# Mutations in a minibinder against an RNA-binding protein

The target was an RNA-binding protein from unclassified Candidatus Eisenbacteria.

Target sequence, possibly a single domain: MEPAGGVLARVLRDLGLERDVLGWKAVQEWPRLVGARVARHARAVAYREGTLHVEVEGSAWMHELGFLKRELIRKINQQLDSGVVRDVRFVLPHGGGWK

Starting binder sequence: SLQDELDRTKVKYTGFFLYYDGLISLIEALLPEASDPELTKKLVRMLRAEKEEAGRNSTREVAAIKAKMQ

A model of the two together, with the target as the first chain:
């Protein structure tokens, strides 16, 4: 049951984007959701169809975060009070390197 | 430190820009399938306005921090 006059909510529901809004919130809030230590070496850059795309500073951190993937997903979803993130894809930055 | 404050501010606004750009891109891609295209276009205009306001806020906040660094 949705409140009347919810223009934003109606458009988002019509287009099927309600979960995508939460997913993009995870991108926006990435440092808060994963903590400063992880955020110094990894940054969320996109959300697509349940998958959070995360650029990682280098291969050593990519390896470490790969082992922590399931825990990161659990932590993020717990803080968002949802199951919006089902996977995290770790990639190295294109072209310019980190920062 | 002031450099840390500047860095955190840049990260904050990068997050806002990614959020708005990501949503605007998705909504615009789905516009041909919208049941109410005018309402959908209105949402895009609102999101763009919020992004532009965030841009002005970013500029103001960064300038304020840089002034303290002098």
């Amino acid at each position: 049951m949705e409140p009347a006059g919810g223009v934003l909510a109606r458009v988002l529901r019509d287009l099927g984007l309600e979960r995508d809004v939460l997913g993009w919130k995870a991108v926006q809030e990435w440092p808060r959701l994963v903590g400063a230590r992880v955020a110094r070496h990894a940054r969320a850059v996109a959300y697509r169809e349940g998958t959070l795309h995360v650029e990682v500073e280098g291969s050593a951190w990519m390896h470490e975060l790969g082992f922590l993937k399931r825990e990161l997903i659990r932590k993020i979803n717990q803080q968002l009070d949802s199951g919006v993130v089902r996977d995290v894809r770790f990639v190295l930055p294109h072209g310019g390197g980190w920062k | 430190s002031l450099q840390d404050e500047l860095d955190r501010t840049k990260v904050k606004y990068t997050g806002f820009f990614l959020y708005y750009d990501g949503l605007i891109s998705l909504i615009e891609a789905l516009l041909p399938e919208a049941s109410d295209p005018e309402l959908t276009k209105k949402l895009v205009r609102m999101l763009r306005a919020e992004k532009e306001e965030a841009g002005r806020n970013s500029t103001r906040e960064v300038a304020a921090i840089k002034a303290k660094m002098q």

Every structure and binding outcome described here came from computational prediction, not measurement.

## Candidate 1: G22->T/L26->V

The G22->T/L26->V variant was predicted to engage the target far less strongly than the starting design, which remained the template, the best design so far. In the binder's first helix, G22 had grazed target W24, and L26 had rested against target L17 and D20. The variant could not be placed reliably. Threonine may have crowded the tryptophan, or valine may have fallen short of its partners, but the effects were not separated.

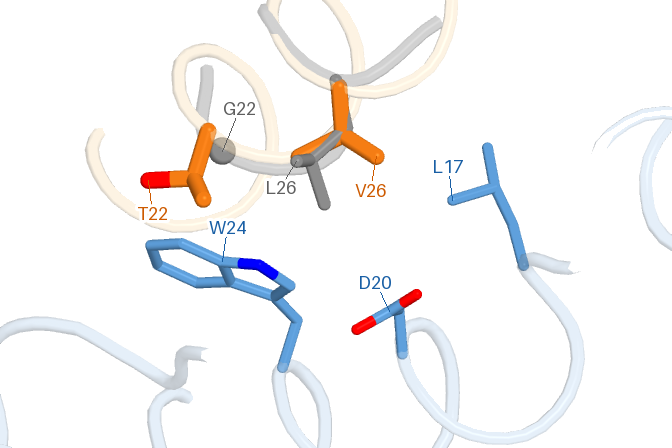
G22->T/L26->V laid onto the template's pose near target L17, D20 and W24, with old side chains gray, new ones orange and target residues blue. Dashes in these pictures mark polar contacts in a single prediction; only those that persist from model to model count as bonds in the text.

## Candidate 2: L18->I

Relative to the template, L18->I made the predicted interaction far weaker. Binder L18, in the first helix, had leaned on target V27, whereas the variant had no dependable bound arrangement. Isoleucine matches leucine in size but branches nearer the backbone, suggesting that shape mattered beyond hydrophobicity. Leucine was kept.

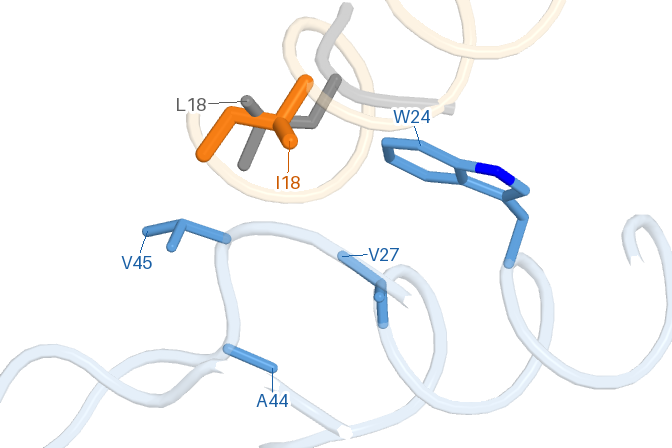
L18->I beside target W24, V27, A44 and V45.

## Candidate 3: V11->A

The modelled interaction between the target and the V11->A variant was essentially unaffected. The binder's V11, in the first helix, had only brushed target P31, and alanine made no lasting contact. So marginal a contact apparently contributed little. The template did not change.

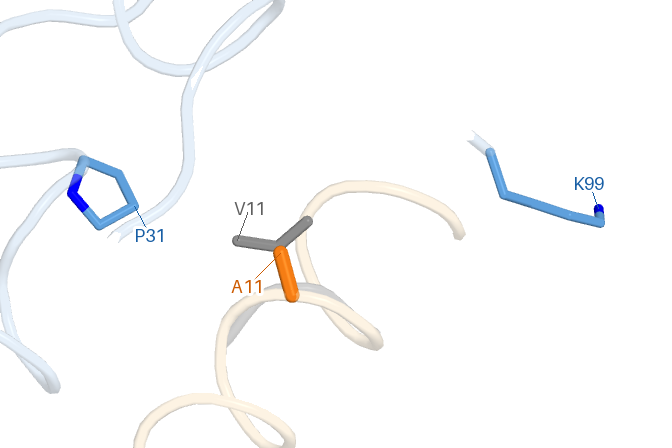
Binder V11->A with target P31 and K99.

## Candidate 4: I27->M

The predicted outcome of I27->M was a greatly destabilized complex. Binder I27, in the first helix, had sat against target L15, but with methionine the binder's placement became uncertain. A longer, more flexible chain may have fitted this hydrophobic patch less well than compact isoleucine, which was retained.

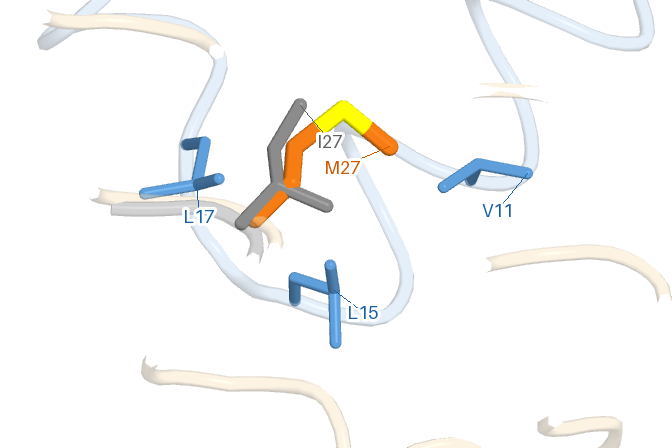
I27->M superimposed on the template's pose, near target V11, L15 and L17.

## Candidate 5: S35->N/T40->V

With S35->N/T40->V, the binder was predicted to hold the target far less firmly. S35, in the binder's loop, had hydrogen-bonded to target D14, partly through backbone, while T40 in the second helix had met target V11. Neither replacement kept a steady contact. Binder I27 also shifted from target L15 to L12, and binder L39 lost target V7. The lost hydrogen bonding was a plausible cause, though neither mutation was isolated. Both were discarded.

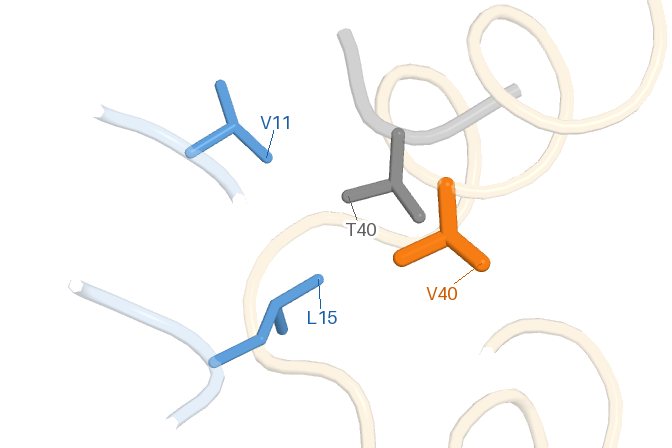
T40->V beside target V11 and L15.

## Candidate 6: Y19->E/S35->N

The Y19->E/S35->N variant engaged the target far less strongly in the prediction than the template did. Binder Y19, in the first helix, had lain against target W24, K25 and Q28, and binder S35 had hydrogen-bonded to target D14. No convincing complex emerged. Replacing the ring with a charge, disturbing the loop, or both could have been responsible, and the template stood.

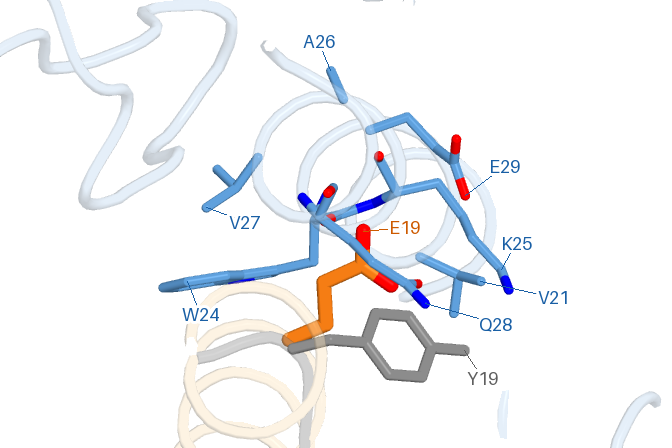
Y19->E laid onto the template's pose, among target residues including V21, W24, K25 and Q28.

## Candidate 7: Y19->L

Compared with the template, Y19->L made the computed interaction much weaker and was set aside. Tyrosine had spanned target W24, K25 and Q28, while the leucine variant had no well-defined position on the target. Hydrophobic character alone seemed unable to replace a broad, flat ring.

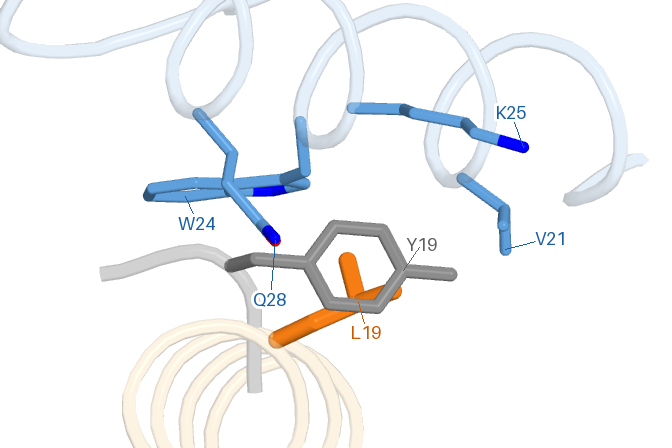
Y19->L with target V21, W24, K25 and Q28.

## Candidate 8: Y19->H

The predicted interaction between the target and the Y19->H variant suffered badly. Histidine preserved an aromatic ring where tyrosine had met target W24, K25 and Q28, yet gave no trustworthy binding geometry. Its smaller, more polar ring probably covered that surface poorly. Tyrosine stayed in the template.

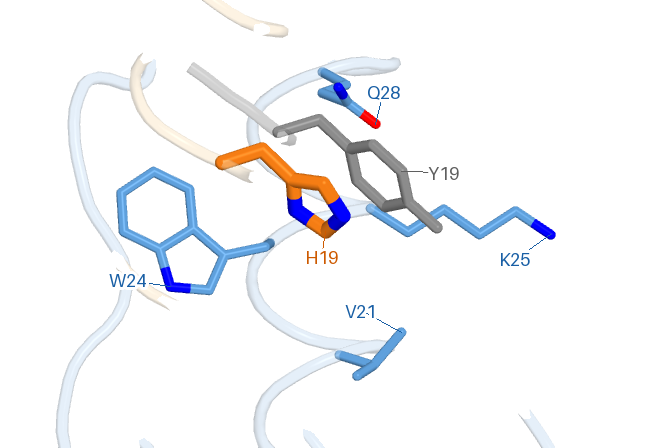
Y19->H with target V21, W24, K25 and Q28.

## Candidate 9: G22->S/I27->F

The computed outcome of G22->S/I27->F was a far less stable complex, and neither mutation was kept. Binder G22 had lightly touched target W24, and binder I27 had pressed against target L15. The variant's contacts could not be assigned with confidence. Both mutations added bulk, so crowding at either site was possible.

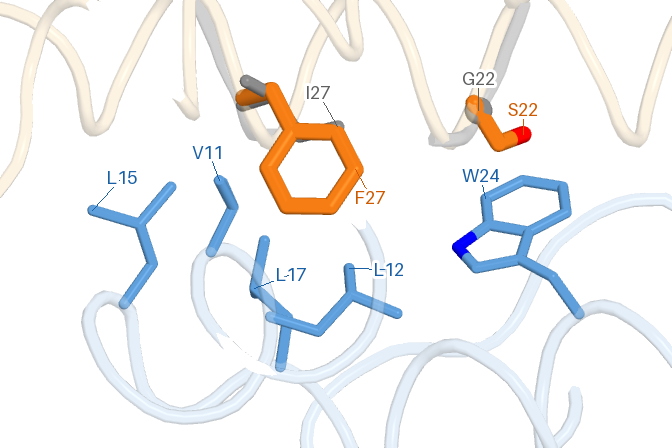
G22->S/I27->F overlaid on the template's pose, with target V11, L12, L15, L17 and W24.

## Candidate 10: F16->L/T40->A

With F16->L/T40->A, the binder was predicted to hold the target more firmly. F16 in its first helix had rested on target Q28, and T40 in its second on target V11. The smaller replacements only skimmed those same partners. Trimming may have let the helices settle more comfortably, but the contacts did not explain the gain, and neither mutation could be credited alone. This candidate became the template.

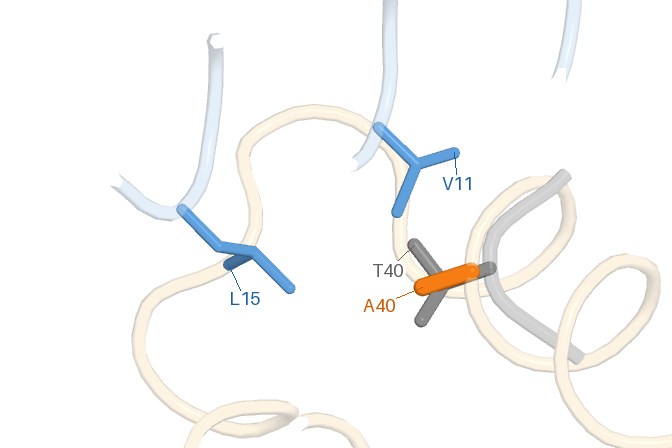
T40->A beside target V11 and L15.

## Candidate 11: L23->T

The L23->T variant was predicted to engage the target far less strongly than the new template did. There, L23 in the binder's first helix had nestled against target V21, whereas the variant found no reliable placement. The shorter, more polar threonine may have supplied too little hydrophobic surface in this background. The template was unchanged.

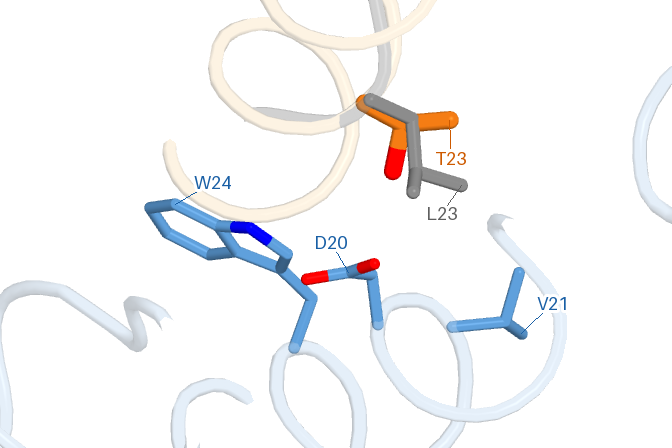
L23->T laid onto the template's pose, near target D20, V21 and W24.

## Candidate 12: G22->S

Relative to the template, G22->S made the modelled interaction far weaker. Binder G22 had just reached target W24, and serine left the bound arrangement unresolved. Glycine probably provided room for the tryptophan ring, and it was retained. Serine could therefore have accounted for the loss in candidate 9, leaving the effect of I27->F unknown.

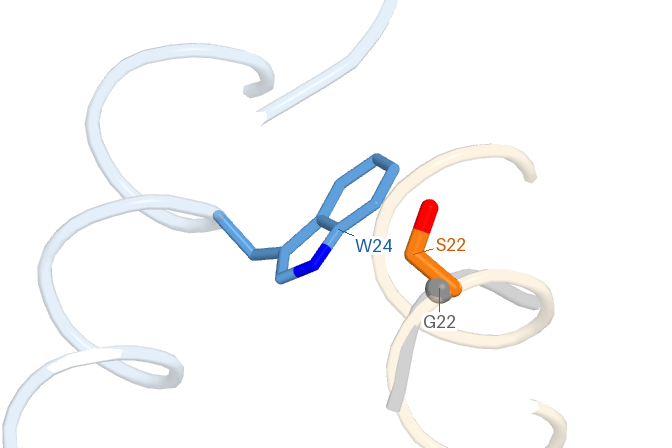
G22->S superimposed on the template's pose, beside target W24.

## Candidate 13: L30->K

The predicted interaction between the target and the L30->K variant benefited. Late in the binder's first helix, lysine lay against target L15 and L17 just as leucine had, so the contacts offered no clear explanation. Its hydrocarbon stem could plausibly maintain the packing while its charged tip reached water. The mutation was carried into the template.

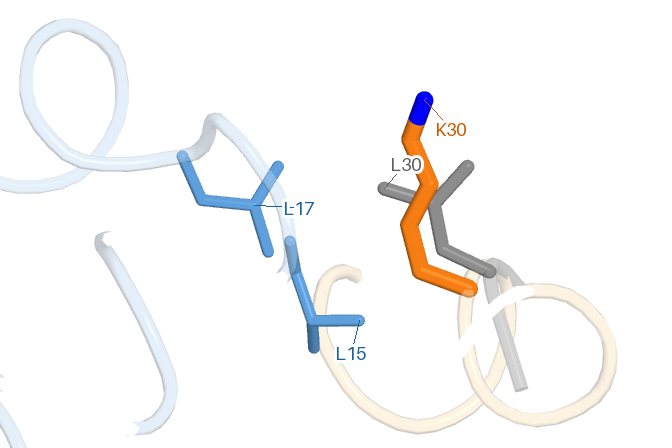
L30->K with target L15 and L17.

## Candidate 14: L23->T

On the template carrying K30, the predicted outcome of L23->T was a more stable complex. Threonine preserved leucine's contact with target V21, and binder Y19 now reached V21 too, perhaps because the smaller neighbor made room. This candidate became the template.

The same mutation had fared very poorly in candidate 11, whose background differed only at binder position 30. Its effect thus appeared to depend on context, although the contacts did not reveal how the positions were coupled.

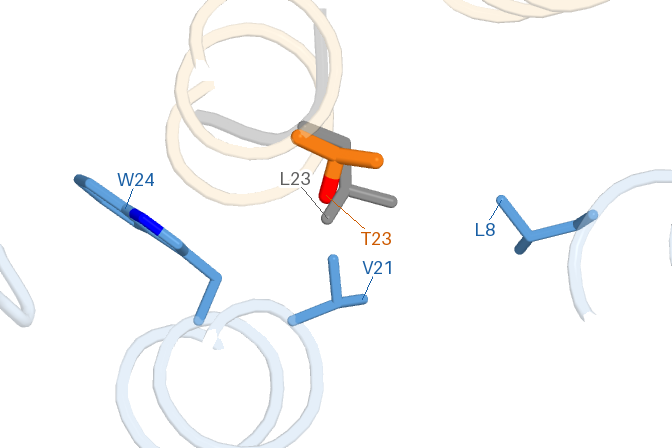
L23->T with target L8, V21 and W24.

## Candidate 15: I27->Y/M46->I

With I27->Y/M46->I, the binder was expected to hold the target far less firmly. In the template, binder I27 now lay against target L12, and M46 in the second helix against target A4. The variant yielded no credible pose. Tyrosine may have been too bulky for the hydrophobic patch, though M46->I could also have contributed. Neither was adopted.

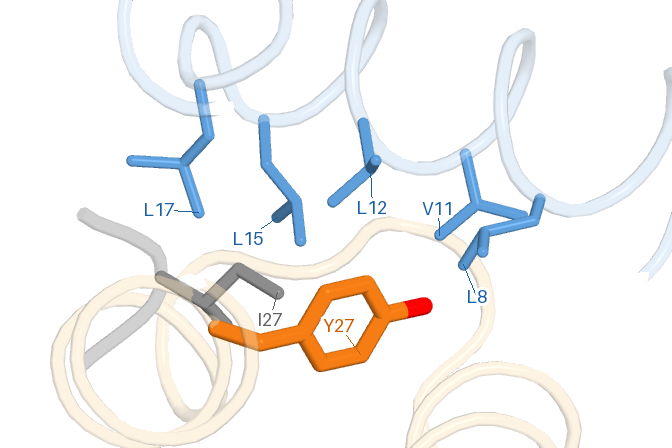
I27->Y among target L8, V11, L12, L15 and L17.

## Candidate 16: L39->N

The L39->N variant was predicted to engage the target about as strongly as the template, which was kept. L39 in the binder's second helix had covered target V7 and V11, whereas asparagine merely grazed target R10 and V11. Binder I27 gained target L15, and binder L43 lost target V7. These shifts may have offset one another, or the leucine may have contributed little.

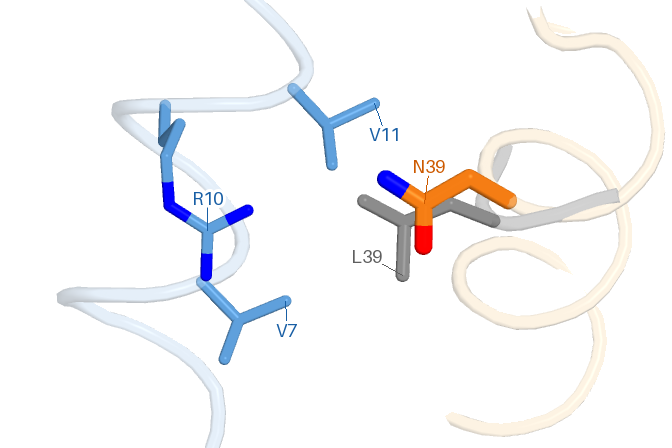
L39->N beside target V7, R10 and V11.

## Candidate 17: E50->M

Relative to the template, E50->M made the computed interaction neither appreciably stronger nor weaker. E50 in the binder's second helix had scarcely reached target A4, while methionine lay along target M1, E2 and P3. Binder M46 moved from target A4 to P3, and binder L43 lost target V7. Contacts with a possibly flexible chain end seemed to bring no net benefit, and the mutation was not carried forward.

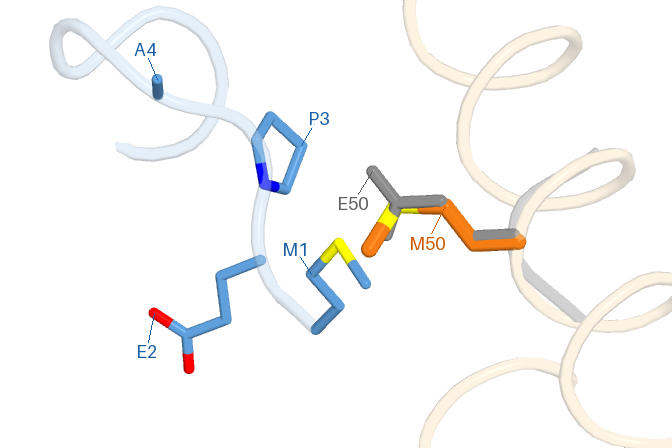
E50->M with target M1, E2, P3 and A4.

## Candidate 18: L16->K/P37->I

The predicted interaction between the target and the L16->K/P37->I variant was largely unaffected. Lysine at binder position 16 brushed target Q28 as leucine had, and position 37, early in the binder's second helix, made no persistent contact with either side chain. Both sites appeared peripheral, and the template stayed as it was.

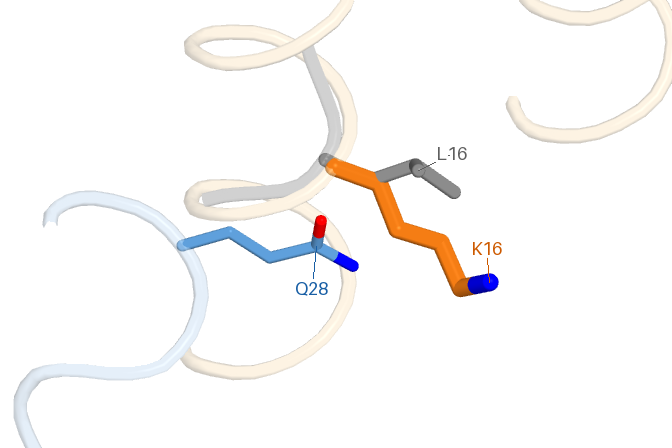
L16->K beside target Q28.

## Candidate 19: G15->N/I27->W

The modelled outcome of G15->N/I27->W was a severely destabilized complex. In the binder's first helix, G15 had made glancing contact with target Q28, and I27 had rested on target L12. The variant could not be positioned with confidence. Either enlargement might have held the helix away from the target, and both were rejected.

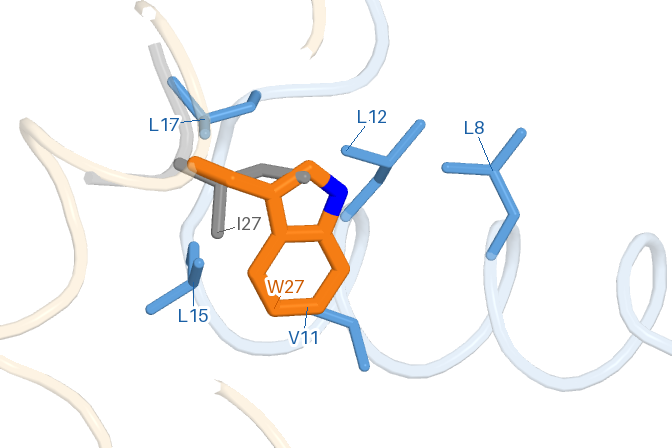
I27->W laid onto the template's pose, among target L8, V11, L12, L15 and L17.

## The final design

The best design was candidate 14, which carried F16->L/L23->T/L30->K/T40->A. Its predicted binding was far better than that of the starting design, and its interface was modelled with confidence.

Final binder sequence: SLQDELDRTKVKYTGLFLYYDGTISLIEAKLPEASDPELAKKLVRMLRAEKEEAGRNSTREVAAIKAKMQ

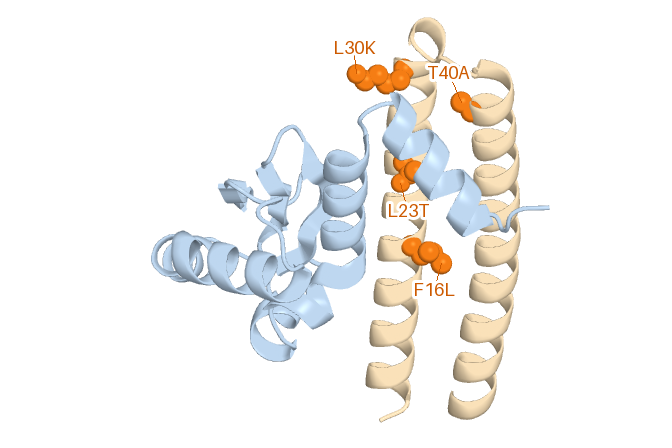
The whole final complex, with the target pale blue, the binder pale orange and side chains that differ from the start as orange spheres.

## What this target wants from a binder

The predictions favored a closely fitted, largely hydrophobic interface carried mainly by the binder's first helix. They preferred leucine at position 18 against target V27 and V45, the broad ring of tyrosine at 19 against target V21, W24, K25 and Q28, glycine at 22 near target W24, and compact isoleucine at 27 against target L12. Binder L26 met target L17 and D20, but was never varied alone. Lysine was favored at binder position 30, against target L15 and L17, and threonine at 23, against target V21, was favored only with that lysine present.

On the second helix, binder L43 covered target V7, L8 and V11, binder M46 met target A4, and binder L39 lay on target V7 and V11 but tolerated asparagine. The smaller L16 and A40 were favored as a pair in the binder, while extra contact with the target's N-terminus brought no predicted gain.

The predictions argued against isoleucine at binder position 18, smaller side chains at 19, even a small side chain at 22, and methionine at 27. Aromatic residues at 27 and asparagine in place of the binder's hydrogen-bonding S35 also appeared only in much poorer candidates, though always alongside another mutation, so the case for avoiding them was less certain.